Designing a minibinder against a Burkholderiales protein

The target was the phosphomevalonate dehydratase small subunit-like domain-containing protein from Burkholderiales.

Target sequence, possibly a single domain: MNRDLPVLRALRSLPDKVVGEALVSNDAISMRYDVDASTGKVVRPSHDLYGQSISGKVLIFKNTKGGVATGWALLNLKSRGTAPIALVCDTTNPVFVQGAALAGLPIMDGFRESPRSAVRTGDVVELDGISGELKVLRRGAGGQ

Starting binder sequence: EKISTKEARKRLKKLLKELPEELKKIIKEHKKEGTSEEELEEKLEKATEKNAKKVMKAVEKYEPE

Folding the sequences together gives this model.
């Protein structure tokens, strides 16, 4: 309902369009080592999402860790039904973008303003991979 | 050079279809030649990375509408 809700523009994005609940991390994520593929839960105790599931979320984070394995891990999550529905990163790398594309997941990076600072966990966001827009549709106002 | 979103999706589909075919070829060659598992893993990684760079370039070339 706030008319000043953020609208951000990515320099790189994959089609298509999704609406979902944001889950925001200020850390990097290893899809292979930080996430339990059967539950989608973050299992590294030092990670700021520890104990939370990325499944079905618009996942917003710094970047991925690891090489080729990170793309394969993303495909494994998709095949198990525990993957995010979209990925929003400060930066990406080729193998992660390839993994997202193979999994049919929209992915964005190259924002002028960091999506991690503009979007809060629980916000409902629209990610339009065709236009490159990321919009907060409404805040996840815990109890508002 | 910029291309349409439709053309970019077509190129992406082609690249993503090519990767499994390339990996199968590498695995077949490994079985025929009897190379080490370490050597197989290295070849699979390199092929995946090469395809991924092409995917990234294809994503960078289209102009979102």
């Amino acid at each position: 309902m706030n008319r000043d809700l953020p609208v951000l523009r990515a320099l790189r994005s994959l089609p298509d369009k999704v609406v979902g609940e944001a889950l925001v991390s200020n850390d990097a994520i290893s899809m292979r080592y930080d996430v339990d593929a059967s539950t989608g839960k973050v299992v590294r105790p030092s990670h700021d999402l520890y104990g939370q599931s990325i499944s079905g979320k618009v996942l917003i984070f710094k970047n991925t860790k690891g090489g080729v394995a990170t793309g394969w891990a993303l495909l494994n999550l998709k095949s198990r039904g525990t993957a995010p529905i979209a990925l929003v990163c400060d930066t990406t790398n080729p193998v992660f973008v390839q993994g997202a594309a193979l999994a049919g997941l929209p992915i964005m990076d190259g924002f002028r303003e960091s999506p991690r600072s503009a979007v809060r966990t629980g916000d409902v966001v629209e990610l339009d991979g065709i236009s490159g827009e990321l919009k907060v549709l409404r805040r996840g106002a815990g109890g508002q | 050079e910029k291309i349409s979103t439709k053309e970019a999706r077509k190129r992406l589909k082609k690249l993503l279809k090519e990767l499994p075919e390339e990996l199968k070829k590498i695995i077949k060659e490994h079985k025929k030649e009897g190379t080490s598992e370490e050597e197989l893993e290295e070849k699979l990684e390199k092929a995946t990375e090469k395809n991924a760079k092409k995917v990234m370039k294809a994503v960078e070339k289209y102009e979102p509408e």

All binding outcomes were computed from predicted structures; nothing was measured.

Trial 1. For the T48Y and P64L variant, predicted binding strength shrank sharply from that of the starting design, the first incumbent. Binder Thr48 had rested against target Val68, its backbone hydrogen-bonded to target Gln98, while Pro64 had met target Ser131. The variant could not be placed reliably. Tyrosine may have been too bulky for this close approach, but the changes were not separated.

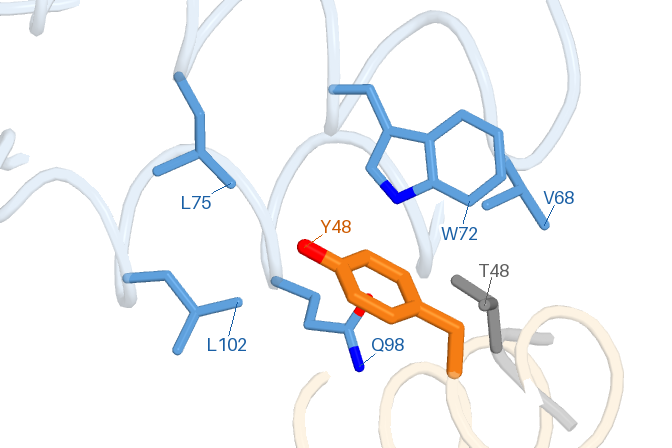
T48Y near target Val68, Trp72 and Gln98, with the old side chain gray, the new one orange and target residues blue. Only one of the repeated predictions is pictured each time, with dashes for its possible hydrogen bonds; a bond that most other predictions lack is treated as absent in the text.

Trial 2. Modelling of A52D with P64L indicated severely impaired binding. Binder Ala52 had nestled against target Pro94, Val95 and Gln98, and no dependable binding mode emerged without it. Burying a carboxylate on that largely nonpolar surface was probably costly, although P64L, shared with trial 1, could also have been responsible.

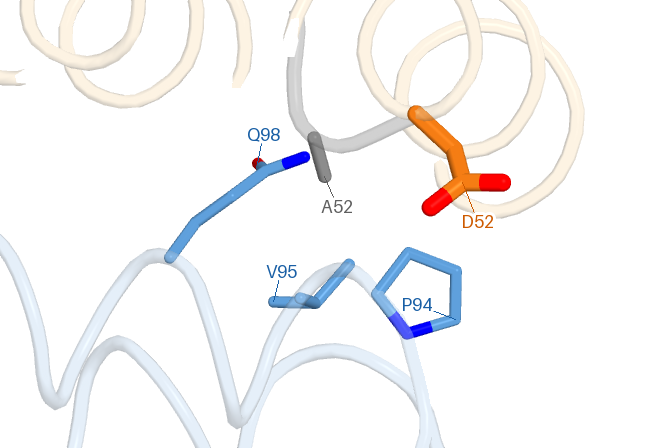
A52D beside target Pro94, Val95 and Gln98.

Trial 3. L19V with E45S was predicted to be highly detrimental to binding. Binder Leu19 had only grazed target Gln98 and Leu102, and Glu45 had lain against target Val68. Shortening both side chains might have loosened packing or weakened the binder's helices, but the variant's position was too uncertain to tell.

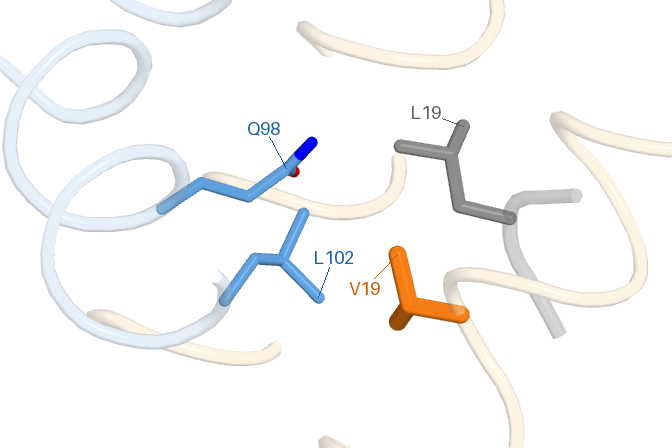
L19V beside target Gln98 and Leu102.

Trial 4. Computed affinity after A52V and V55S stood far below that of the incumbent. Both binder positions had contacted target Gln98, and the variant found no convincing placement. Valine may have overfilled the space beside target Pro94 and Val95, while serine offered less nonpolar surface at position 55.

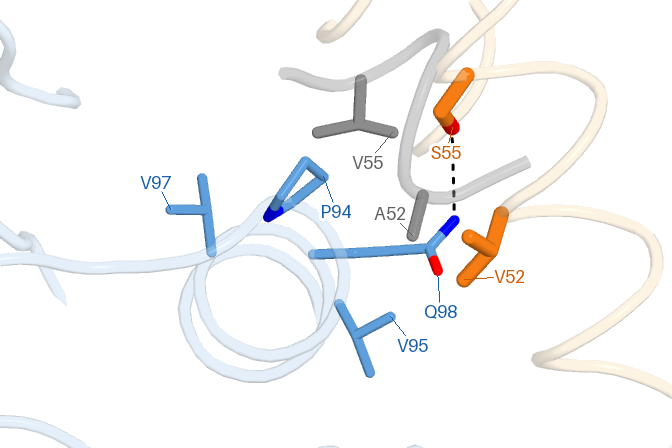
A52V and V55S with target Pro94, Val95, Val97 and Gln98.

Trial 5. Versus the incumbent, the E41Q and E45D variant was predicted to bind better, and both changes were carried forward. Binder residue 41 had no persistent target contact in either form, and Asp45 leaned on target Val68 as Glu45 had. The contacts did not explain the gain.

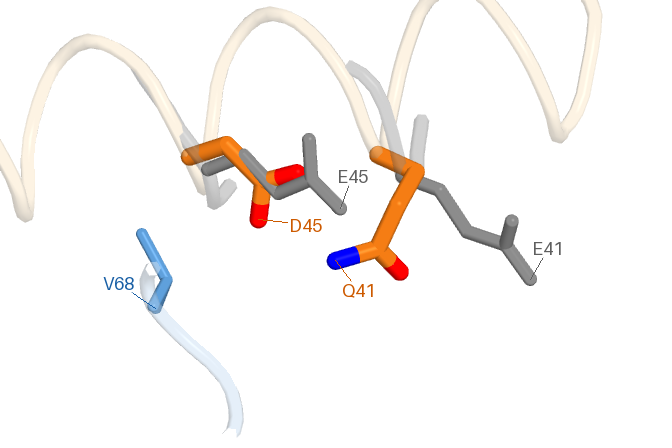
E45D and E41Q, shown with target Val68.

Trial 6. Introducing V59E and E60Q greatly decreased the binder's predicted affinity. Binder Val59 had sat against target Leu14, and Glu60 against target Arg12; the new arrangement was unresolved. Putting a charge beside leucine and removing one beside arginine could each have been unfavorable.

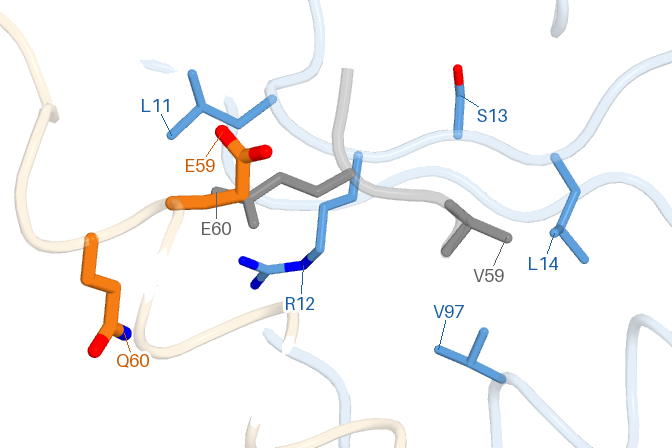
V59E and E60Q laid onto the earlier design's pose, near target Arg12, Leu14 and Val97.

Trial 7. For the L12Q and N51I variant, modelled binding strength fell steeply. Binder Leu12 had brushed target Leu14 and Ala101, and Asn51 had hydrogen-bonded to target Gln98. No trustworthy complex emerged. Isoleucine's side chain cannot form hydrogen bonds, and glutamine plausibly suited its nonpolar neighbors poorly.

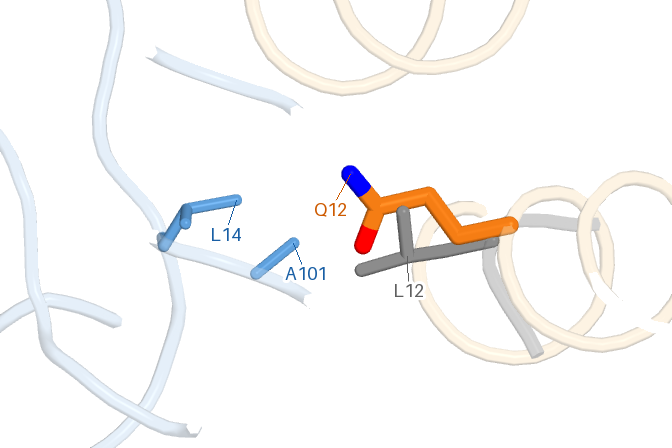
L12Q laid onto the earlier design's pose, beside target Leu14 and Ala101.

Trial 8. Modelling of E60R with Y62F indicated improved binding, and this variant became the incumbent. Binder Glu60 had contacted target Arg12, whereas Arg60 made hydrogen bonds to the backbone of target Ser13 and Ile130. Binder Tyr62 had lacked a stable contact in the previous incumbent; Phe62 paired backbones with target Leu11 and settled against target Arg12, Ser13 and Ile130 through Gly132. Losing the hydroxyl may have helped the ring enter this site, though neither change was tested alone.

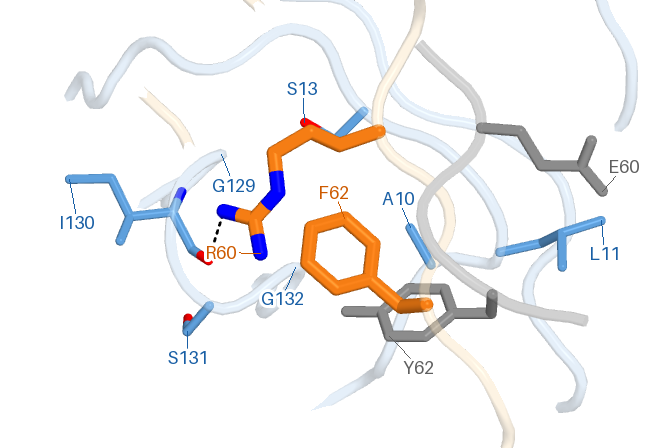
Y62F and E60R with target Leu11, Ser13 and Gly129 through Gly132.

Trial 9. L19H with K61T was predicted to be strongly detrimental to binding. Binder His19 remained marginal, skimming target Trp72, Gln98 and Leu102, while residue 61 exchanged target Arg12 for Leu11. Binder Leu12 lost target Leu14, and Thr48 lost target Trp72. As in trial 3, replacing Leu19 may have disturbed the binder's own hydrophobic packing.

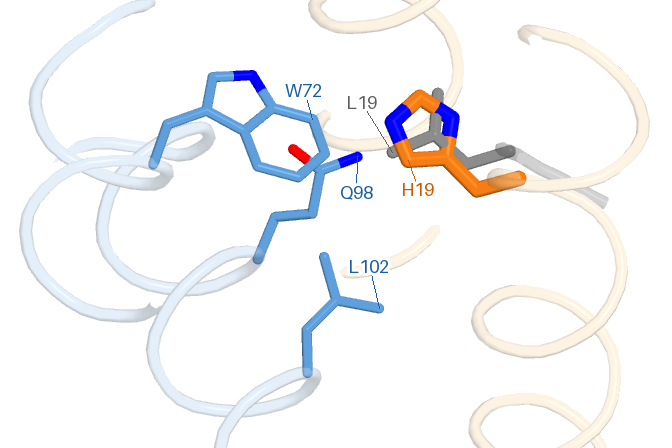
L19H near target Trp72, Gln98 and Leu102.

Trial 10. Expected affinity after R9F and V59W stood far below the incumbent's. Binder Phe9 still touched target Pro15 but lacked Arg9's hydrogen bond to that backbone and its salt bridge to target Asp16. Binder Trp59 reached beyond target Ser13 and Leu14 to residues including Thr92, Val97 and Asp109, yet binder Leu12, Val55 and Met56 each lost a contact. The added surface apparently could not offset the lost polar bonds or possible crowding.

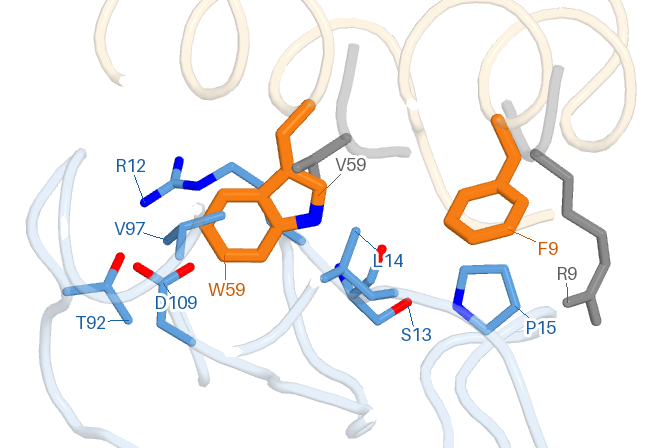
V59W and R9F with target Arg12 through Pro15, Thr92, Val97 and Asp109.

Trial 11. Versus the incumbent, the A8F and D45E variant was predicted to bind about equally well, and it was not retained. Binder Phe8 reached target Leu14 and Pro15, which Ala8 had not, and residue 45 stayed on target Val68. Contacts gained by the binder's tail may have been balanced by those lost at its Leu12, Met56 and Val59.

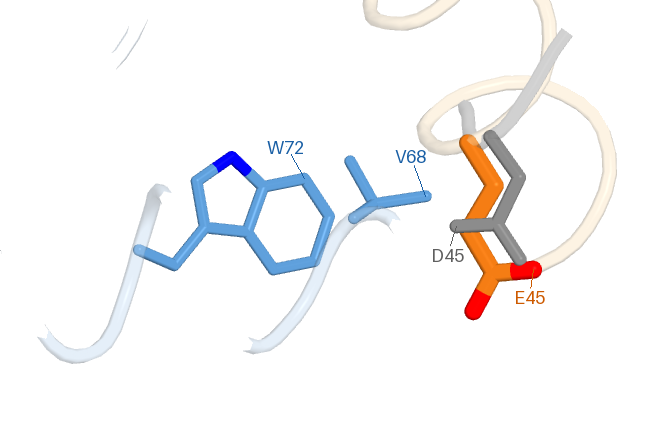
D45E beside target Val68 and Trp72.

Trial 12. Introducing R9F and E49L decreased computed affinity. Binder residue 9 again gave up its salt bridge to target Asp16 and hydrogen bond to Pro15. Binder Glu49 had rested on target Val68, whereas Leu49 only grazed target Val95. The recurring decline suggested that arginine's polar bonds mattered.

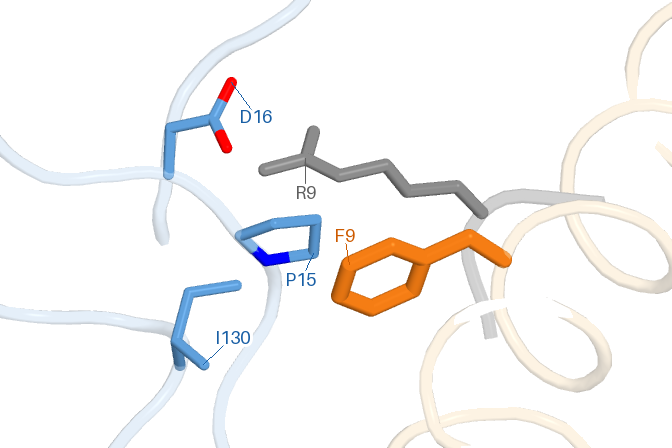
R9F with target Pro15, Asp16 and Ile130.

Trial 13. For the R9Y and F62M variant, predicted binding strength dropped markedly. Binder Tyr9 stayed against target Pro15 and hydrogen-bonded to the backbone of target Gly129, but the salt bridge was gone. Binder Met62 made only glancing contact with target Leu11 and Ser13, suggesting that a flexible chain was a poor substitute for the ring.

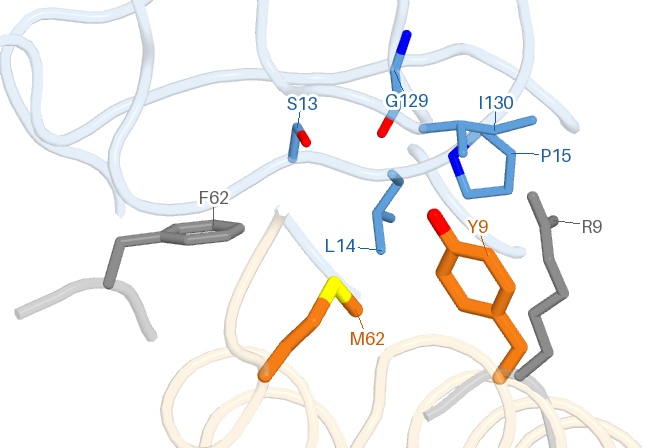
F62M and R9Y near target Ser13, Pro15, Gly129 and Ile130, with the old binder laid onto the new pose.

Trial 14. Modelling of L12W with E63D indicated greatly impaired binding. Binder Trp12 kept target Leu14 and added Pro15, while residue 63 lost a faint contact with the target's Arg9. Binder Val55, Met56 and Val59 parted from target Gln98, Arg12 and Ser13, respectively. The large indole may have pushed the binder's second helix away.

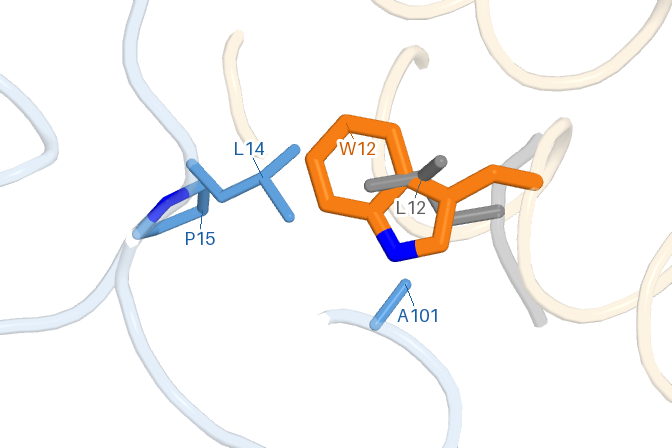
L12W beside target Leu14, Pro15 and Ala101.

Trial 15. A8F with P64F was predicted to be beneficial for binding, and both changes were kept. Neither binder position had held a steady contact in the incumbent. Phe8 now covered target Leu14 and Pro15, and Phe64 lay against target Ala10 through Ser13 and Ile130 through Gly132, largely the site Phe62 had occupied. Binder Glu65 paired backbones with target Ile130. Because A8F had brought no net gain alongside D45E, Phe64 was a plausible contributor, though it was not isolated.

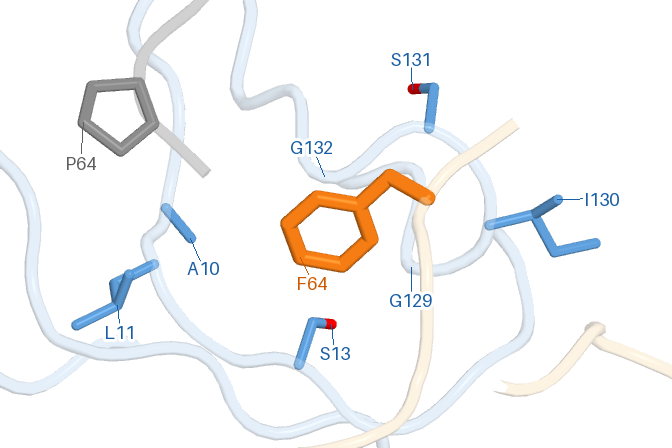
P64F near target Ala10, Leu11, Ser13 and Gly129 through Gly132, with the old binder laid onto the new pose.

Trial 16. Predicted affinity after K6R and R60D stood roughly level with that of the incumbent, which was retained. Binder residue 6 made no lasting target contact either way. Binder Asp60 formed a salt bridge with target Arg12, which Arg60 had scarcely reached; the cost of shedding water may have cancelled that attraction.

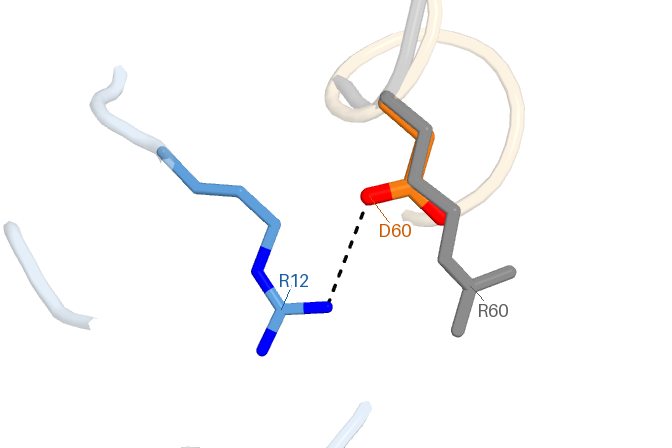
R60D beside target Arg12.

The best design came from trial 15 and carried A8F, E41Q, E45D, E60R, Y62F and P64F. It had a confidently modelled interface and was predicted to bind far better than the start.

Final sequence: EKISTKEFRKRLKKLLKELPEELKKIIKEHKKEGTSEEELQEKLDKATEKNAKKVMKAVRKFEFE

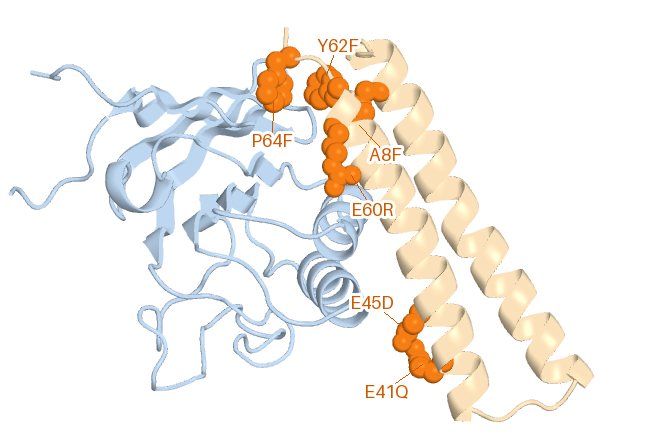
The final complex, with the target pale blue, the binder pale orange and side chains that differ from the start as orange spheres.

For this target, the predictions favored a phenylalanine in the binder's tail, first at 62 and then at 64, against the target's Leu11–Ser13 strand and Ile130–Gly132 segment. On the binder's first helix, they favored Arg9 paired with target Asp16 and leucines at 12, 16 and 23 against target Ala101, Leu102 and Trp72, with room for Phe8 over target Leu14 and Pro15. On its second helix, the preferred design had Asp45 and Glu49 beside target Val68, Thr48 and Asn51 hydrogen-bonded to target Gln98, a small Ala52 against target Pro94 and Val95, and a nonpolar Met56 on target Pro94 and Val97.

Because changes came in pairs, individual effects remained inferences. The predictions disfavored binders that replaced Arg9 or Leu19, enlarged residue 48 or 52, removed the Asn51 amide, or put polar side chains at 12, 55 or 59. They also disfavored variants with tryptophan at 12 or 59, where new contacts came with losses elsewhere in the interface.